# Reshaping a nanobody against a bacterial deaminase-reductase domain

A leucine on one of the target's loops sits where the starting nanobody's framework, CDR2 and CDR3 all meet, beside a strand whose backbone is open to hydrogen bonding. The target is a bifunctional deaminase-reductase C-terminal domain-containing protein from an Actinomycetes bacterium. Every structure and every shift in binding here comes from computation, not experiment.

Target sequence: MHPVYSSVEWPQSQTWWRANILLDENGLAVGSDGTSRSLTSGRDRHLLRQIRAEAELVVTGGETVRKEGWHFPPHGELIVLSSSGLLPVESCPHLDRLTVVTDPDSLSQAISESVATRILCESGPRLLRDLLSHRRIDELFVSLLIPSETANIDTIMSIVRSTLDVGTEDFELMGVVFDPEIAFARFQRRRVINGS

Starting nanobody: QVQLVESGGGLVQAGGSLRLSCAASGADSSLFITTWFRQAPGKEREFVAAVFWLSGGTTYLPSVKGRFTISRDNAKNTVYLQMSSLKPEDTAVYYCGGNKSGVRIRGGDYAYWGQGTQVTVSS

Computed backbone of the complex, before any changes:
């Protein structure tokens, strides 16, 4: 069994997509408000910060920016999908590294024009589900607000499937950690089986 | 096709004001974003201000914030740059750029450009 915290380094020789999302037990996205911030302060938050630190490109949605602020990696670019452009651009700390796109086709174009190989999606469930459906995401990290005494793998898989349309046929569960009030799950997209 | 036409440039004394206009015309001339850039002789083109058409959100080059105001009139497909407290260092050709979709806001890959309007600020 692979520990959920192993191998935080990005693959070196290929384009690699990671995504992370914080959900409650009903599968609703949880922002980084006061309550969710305290719940994500554990080892999962430390891991996700390490992953973002090495990301060359972050992809997110307009609602995430409005609720959580700007998710710039330290030296990389940020692409925000926002059909309205309703963003706090006056407070953007790195306008020179910001791209705003209006729709999925424009998002795909902006990604194709990027030279980034370490790409991180930090968005709500709608954008993440779309990226998953287009087979963009290679690894998925899910923080789930659920008490450990009632959480189990079947419950986690049910919430992830219903929320993100992620099933075991496409993704392997690499590991799960159960802490009080939170579960942290790591998924990796299944590789094509050679010789089958 | 969208055509962008700037107007309102001219000569003004330091401390003065000018209002630039960027009118969008042509078939399906709606834009998502309009951005003002400026270029002084021998310098690279510089971002000045941007406005999002739907939300009205704006952002500015720090050195012009508080002195310049970008706005839009969606009914006229026109974006304005109100320039106040002008300084000699504001002297440049001002261009408007526009896109129907998203773009790197400070980048140069806008799909539509005006021909530019000269602003000259004398001391």

Numbering runs sequentially along each chain, not by an antibody scheme. That leucine is target Leu95. Binder CDR2 lies against target Ser84 to Val89, while CDR3 follows target Leu95 to Val100. All substitutions are in the binder, and each round is built on and compared with the best design so far.

## Round 1: p.Ser101Glu, p.Arg106Ala

In CDR3, Ser101 grazes target Thr102 and Ser106, while Arg106 rests on target Leu95 and Asp96. The pair is predicted to strengthen binding greatly and is carried forward.

Ala106 keeps only light contact, and Glu101 lands near the like charge of target Asp103, hardly an obvious gain. However, binder Ile105 now pairs its backbone with target Leu98 and reaches target Val100, and binder Thr59 hydrogen-bonds to the target's Val89 backbone. Shedding the long arginine may let the loop settle, though neither substitution is tested alone.

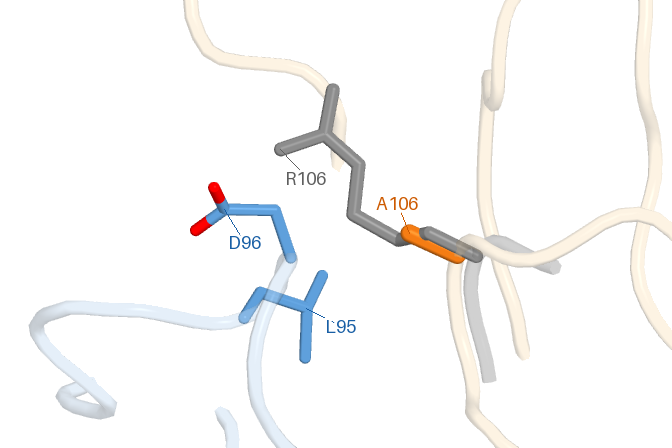
Close-up of p.Arg106Ala by target Leu95 and Asp96, with the old side chain gray, the new one orange and target residues blue. Each close-up shows one of several predicted models, with close polar atoms joined by dashes; the text counts only contacts that most of the models share.

## Round 2: p.Gly57Pro, p.Gly102Ala, p.Val103Gln

Gly57 in CDR2 brushes target Val89, Gly102 skims target Val100 to Thr102, and Val103 pairs its backbone with target Val100. The modelled interaction is essentially unchanged, and the variant is not kept.

Pro57 meets target Leu86, Ala102 meets target Val101, and binder Ser55 and Glu101 add hydrogen bonds, all without net benefit. Gln103 retains the pairing, which needs no particular side-chain group.

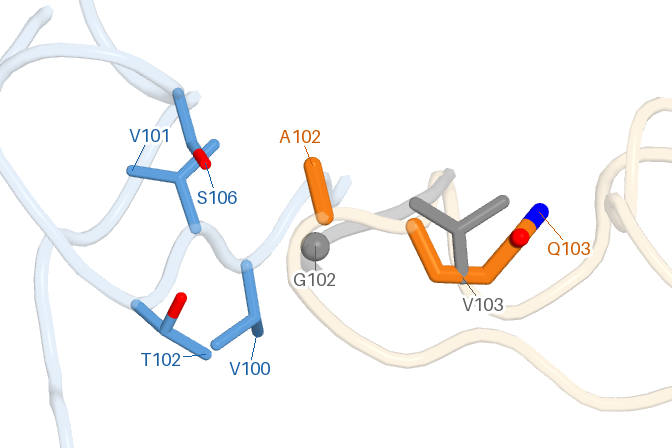
p.Val103Gln and p.Gly102Ala with target Val100, Val101, Thr102 and Ser106.

## Round 3: p.Gly102Leu, p.Arg104Phe, p.Ile105Trp

Near the lightly engaged Gly102, Arg104 forms a salt bridge with target Glu77 and hydrogen-bonds to the target's Asp96 backbone. Ile105 covers target Leu95, Leu98 and Val100. This set ranks far worse, with no reliable placement of the binder. Phenylalanine cannot replace arginine's polar bonds, and the added bulk may crowd the strand.

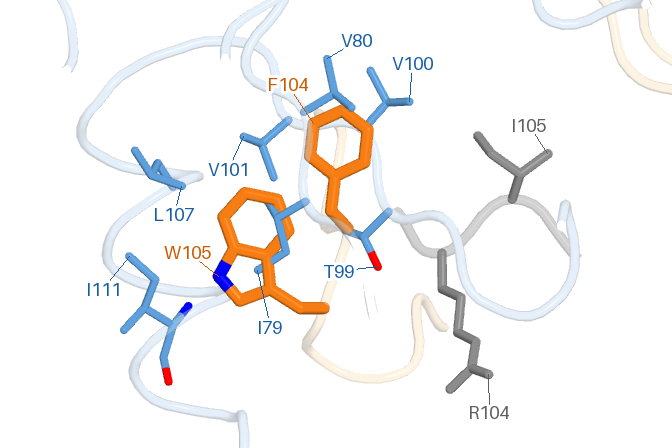
p.Arg104Phe and p.Ile105Trp, overlaid on the earlier pose, near target Ile79, Val80 and Thr99 to Val101.

## Round 4: p.Phe52Leu, p.Ser55Thr, p.Thr58Glu

In CDR2, Phe52 lies across target Gly85, Val89 and Val100. Ser55 hydrogen-bonds to the target's Gly85 backbone and touches target Leu86, while Thr58 skirts target Val89 and Glu90. Predicted binding weakens sharply, and the docking becomes uncertain. Leucine may not span the ring's footprint, and Glu58 could repel target Glu90.

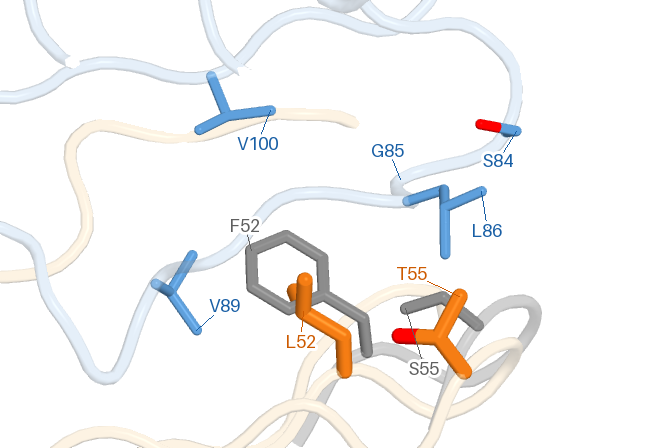
p.Phe52Leu and p.Ser55Thr with target Ser84 to Leu86, Val89 and Val100.

## Round 5: p.Leu54Ile, p.Ser55Asn, p.Ala106Val

Leu54 leans on target Ser84, Ser55 bonds to target Gly85, and Ala106 just reaches target Leu95 and Asp96. These substitutions are expected to hurt considerably.

Val106 makes fuller contact, but Ile54 loosens and Asn55 lacks serine's hydrogen bond. Binder Phe32, in CDR1, loses target Ser84, and binder Phe52 loses target Gly85 and Val100. Altering the CDR2 tip seems to unseat the neighboring rings.

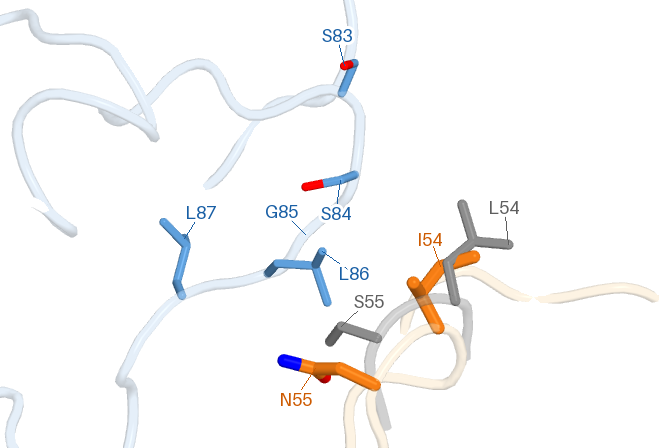
p.Ser55Asn and p.Leu54Ile along target Ser83 to Leu87.

## Round 6: p.Leu54Ile, p.Thr58Ser, p.Gly102Glu

Leu54 contacts target Ser84, whereas Thr58 and Gly102 only graze the target, near its Val89 and Val101 respectively. The modelled interaction gets much weaker, leaving no dependable pose. Branching close to the backbone at 54 or a glutamate against the strand could be responsible.

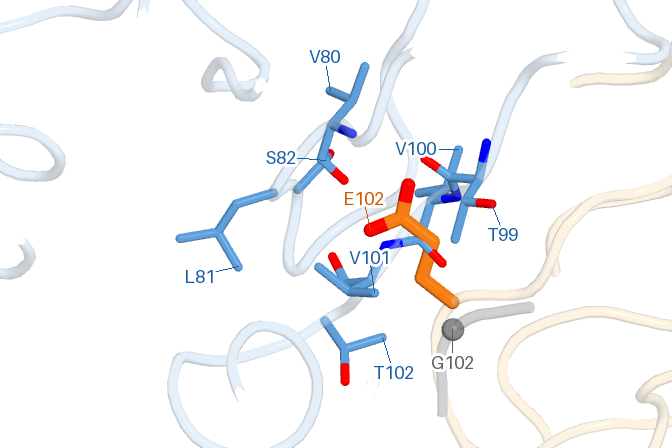
p.Gly102Glu, overlaid on the earlier pose, near target Val80 to Ser82 and Thr99 to Thr102.

## Round 7: p.Gly102Arg, p.Ile105Val

Gly102 skims the target strand, and Ile105 covers target Leu95, Leu98 and Val100. The pair is expected to reduce affinity.

Arg102 reaches target Val101 and Ala110 and forms a salt bridge with target Glu113. Val105 keeps the leucines and its backbone bond but gives up target Val100. The contacts alone do not explain the decline, although an exposed salt bridge often repays little of the cost of ordering an arginine.

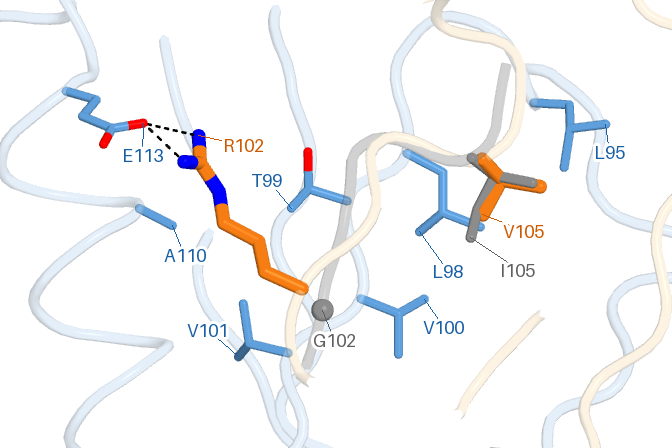
p.Ile105Val and p.Gly102Arg with target Leu95, Leu98 to Val101, Ala110 and Glu113.

## Round 8: p.Thr58Pro, p.Glu101Gly, p.Val103Ala

Thr58 skirts target Val89 and Glu90, Glu101 sits near target Asp103, and Val103 pairs with target Val100. The variant ranks much worse.

Gly101 removes the like charge, Ala103 keeps the pairing and Pro58 stays peripheral, so the contacts offer no explanation. Proline may distort CDR2, or alanine may support an extended backbone less well.

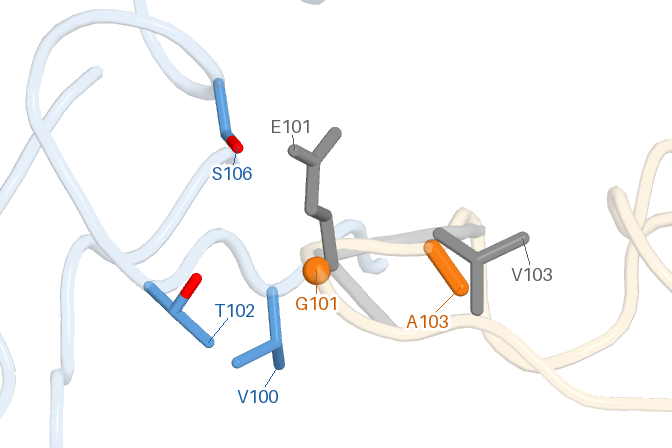
p.Val103Ala and p.Glu101Gly with target Val100, Thr102 and Ser106.

## Round 9: p.Glu101Ile, p.Arg104Ile

Glu101 neighbors target Asp103, and Arg104 links target Glu77 and Asp96. A large loss of affinity is predicted, and the binder finds no convincing position. As in round 3, a hydrocarbon replaces the arginine, plausibly leaving its polar partners unsatisfied.

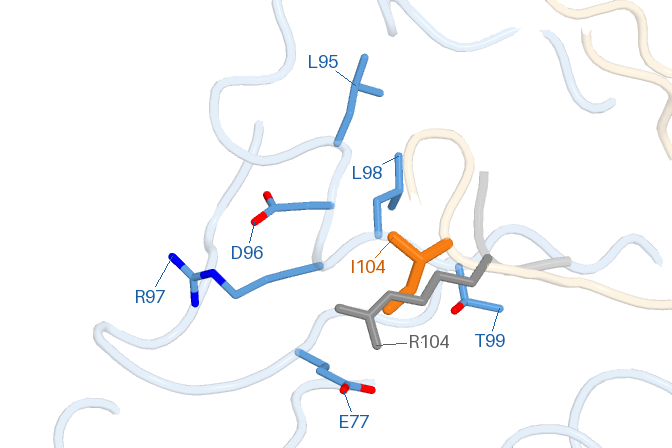
p.Arg104Ile with target Glu77 and Leu95 to Thr99.

## Round 10: p.Phe52Gln, p.Thr59Ala

Phe52 covers target Gly85, Val89 and Val100. Thr59 bonds to the target's Val89 backbone and nestles against target Val89 and Leu95. The modelled interaction gets far weaker, with no trustworthy arrangement. Glutamine probably suits this greasy patch poorly, and alanine has no hydroxyl to offer.

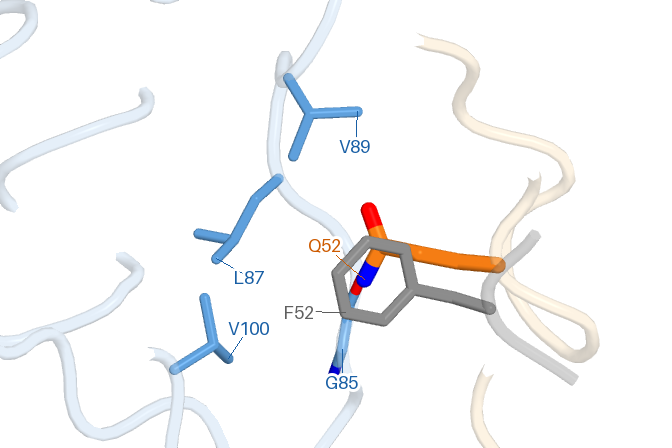
p.Phe52Gln with target Gly85, Leu87, Val89 and Val100.

## Round 11: p.Phe52Trp, p.Gly57Leu, p.Lys100Leu

Phe52 and Gly57 both border target Val89, the glycine only faintly, while Lys100 in CDR3 has no lasting target contact. The trio is predicted to weaken binding severely, and the pose is unresolved. Tryptophan may overfill the space that phenylalanine occupies, though its companions could share the blame.

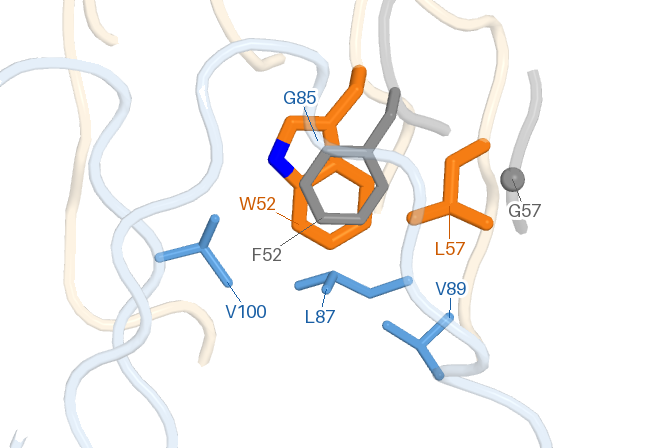
p.Phe52Trp and p.Gly57Leu with target Gly85, Leu87, Val89 and Val100.

## Round 12: p.Thr59Met, p.Gly102Glu, p.Ile105Arg

Thr59 and Ile105 flank target Leu95, and Gly102 skims target Val101. This combination is expected to hurt badly, and no clear complex emerges. Methionine forfeits threonine's hydrogen bond, while arginine would bring a charge among the target's leucines.

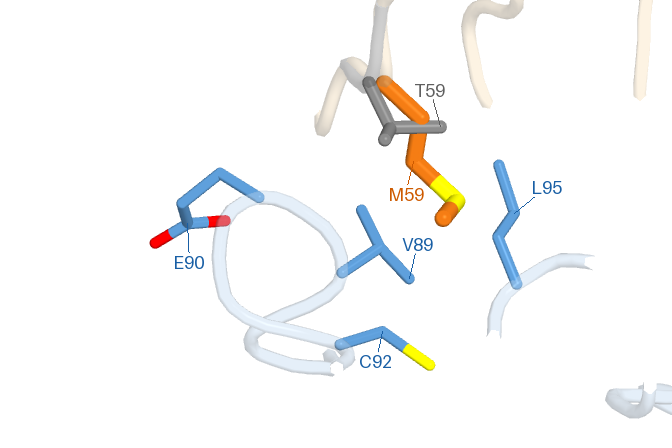
p.Thr59Met, overlaid on the earlier pose, with target Val89, Glu90, Cys92 and Leu95.

## Round 13: p.Leu54Glu, p.Glu101Gly, p.Ile105Val

Leu54 leans on target Ser84, Glu101 lies near target Asp103, and Ile105 covers target Leu95, Leu98 and Val100. Together these substitutions are expected to enhance affinity, and the variant becomes the best design so far.

Glu54 still rests on target Ser84, Gly101 sheds the like charge, and Val105 holds the target's leucines and the backbone bond. Relieving repulsion and putting a polar residue by a serine may both help. Yet Gly101 and Val105 each appear in an earlier losing variant, so the credit belongs to the combination.

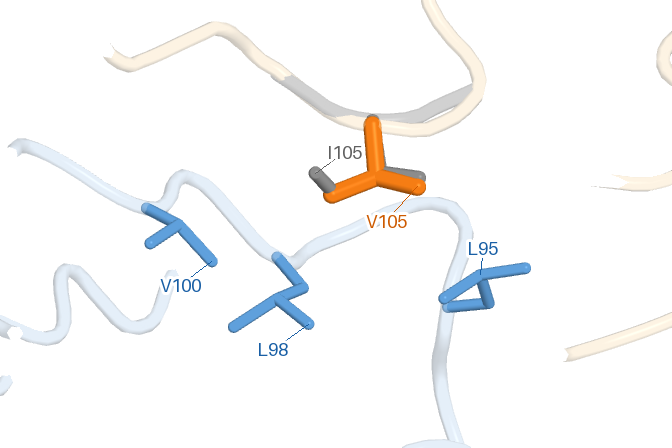
p.Ile105Val with target Leu95, Leu98 and Val100.

## Round 14: p.Trp53Thr, p.Gly57Asp, p.Gly102Arg

Trp53 in CDR2 has no persistent target contact, while Gly57 and Gly102 brush target Val89 and Val101 respectively. The design ranks far worse and cannot be placed with confidence. Trp53 may brace its own loop, and the glycines may provide needed flexibility.

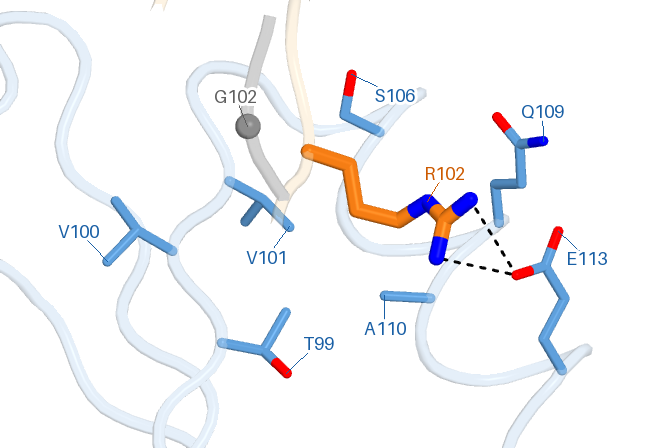
p.Gly102Arg near target Thr99 to Val101, Ser106, Gln109, Ala110 and Glu113.

## Round 15: p.Gly57Asp, p.Gly102Arg

The same lightly engaged glycines change, this time with Trp53 intact. Predicted binding again weakens greatly, so losing Trp53 is not required for a large drop.

A pose does form, with Asp57 bonding to the target's Leu87 backbone and Arg102 bridging to target Glu113. These contacts do not explain the loss, which may reflect loop strain or the cost of stripping water from charged groups.

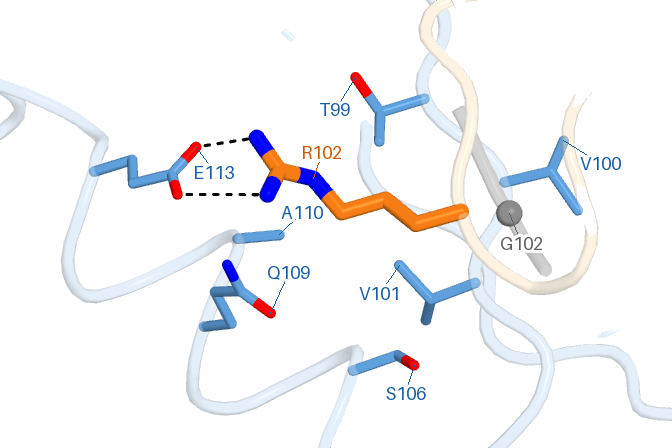
p.Gly102Arg with target Thr99 to Val101, Ala110 and Glu113.

## Round 16: p.Thr59Ser, p.Arg104Tyr

Thr59 engages target Val89 and Leu95, and Arg104 holds target Glu77 and Asp96. The pair is expected to reduce affinity steeply, with the binding mode left in doubt. Serine keeps a hydroxyl but loses the methyl available for packing, and tyrosine cannot form the salt bridge.

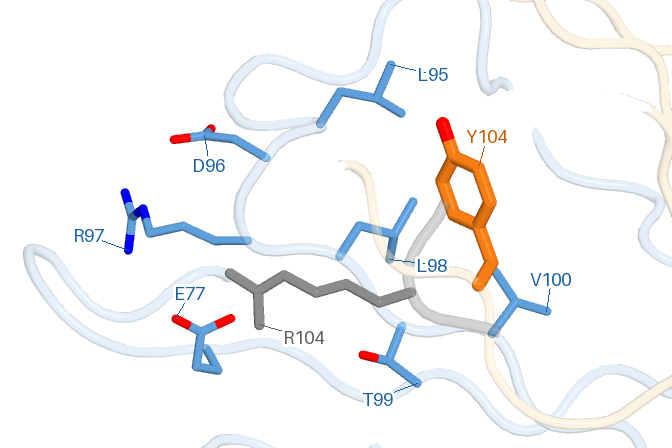
p.Arg104Tyr, overlaid on the earlier pose, with target Glu77 and Leu95 to Val100.

## Round 17: p.Ser55Asp, p.Gly102Ser

Ser55 bonds to the target's Gly85 backbone, and Gly102 skims the target strand. The modelled interaction gets much weaker and yields no credible pose. Since alanine at 102 is tolerated in round 2, suspicion leans toward Asp55, which is larger than serine and normally lacks a donor hydroxyl.

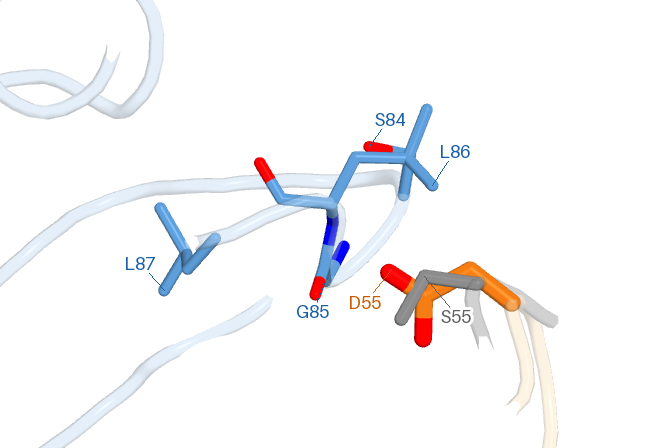
p.Ser55Asp along target Ser84 to Leu87.

## Round 18: p.Glu54Leu, p.Val103Pro

Glu54 rests on target Ser84, and Val103 pairs with target Val100. This variant ranks far worse, without a settled pose. Leu54 is compatible with earlier complexes, so proline is the likelier cause: it lacks an amide hydrogen and bends the backbone away from strand pairing.

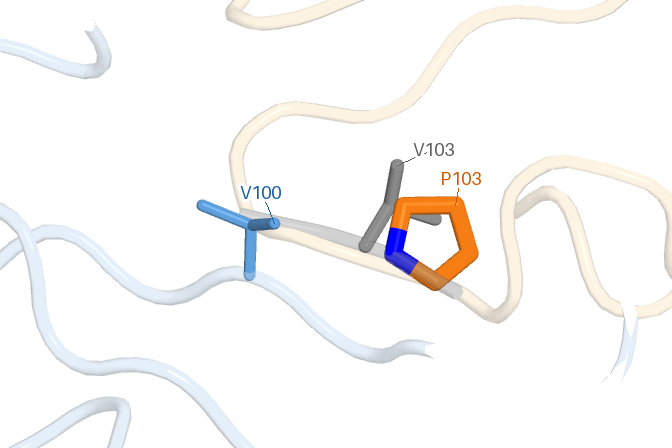
p.Val103Pro beside target Val100.

## The resulting design

The overall best comes from round 13 and differs from the start by p.Leu54Glu, p.Ser101Gly, p.Ile105Val and p.Arg106Ala. It is predicted to bind far more strongly, with a confidently modelled interface.

Final sequence: QVQLVESGGGLVQAGGSLRLSCAASGADSSLFITTWFRQAPGKEREFVAAVFWESGGTTYLPSVKGRFTISRDNAKNTVYLQMSSLKPEDTAVYYCGGNKGGVRVAGGDYAYWGQGTQVTVSS

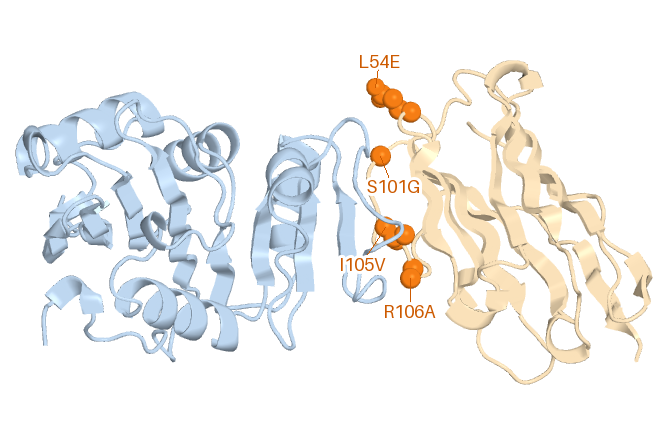
The whole final complex, with the target pale blue, the binder pale orange and side chains that differ from the start as orange spheres.

## What this target wants

The predictions favor a CDR3 that pairs its backbone with target Val100 and Leu98 through binder positions 103 and 105. They prefer a modest aliphatic residue at 105, Arg104 for target Glu77 and Asp96, and small residues at 101, 102 and 106.

Across the rest of the site, they favor Phe52 over target Gly85, Val89 and Val100, with the small hydroxyl side chains of Ser55 and Thr59 bonding to the target backbone. Binder Phe32, by target Ser84 and Val100, and framework Phe47, on target Leu95, contribute throughout the best designs but are never varied. Glutamate suits binder position 54.

The predictions discourage proline at 103, great bulk or charge at 105, long or charged side chains at 102, and replacing binder residues 52, 55, 59 or 104. Because substitutions always come in groups, these preferences are inferences. Preserving the close backbone fit appears to matter more than adding contacts at the rim.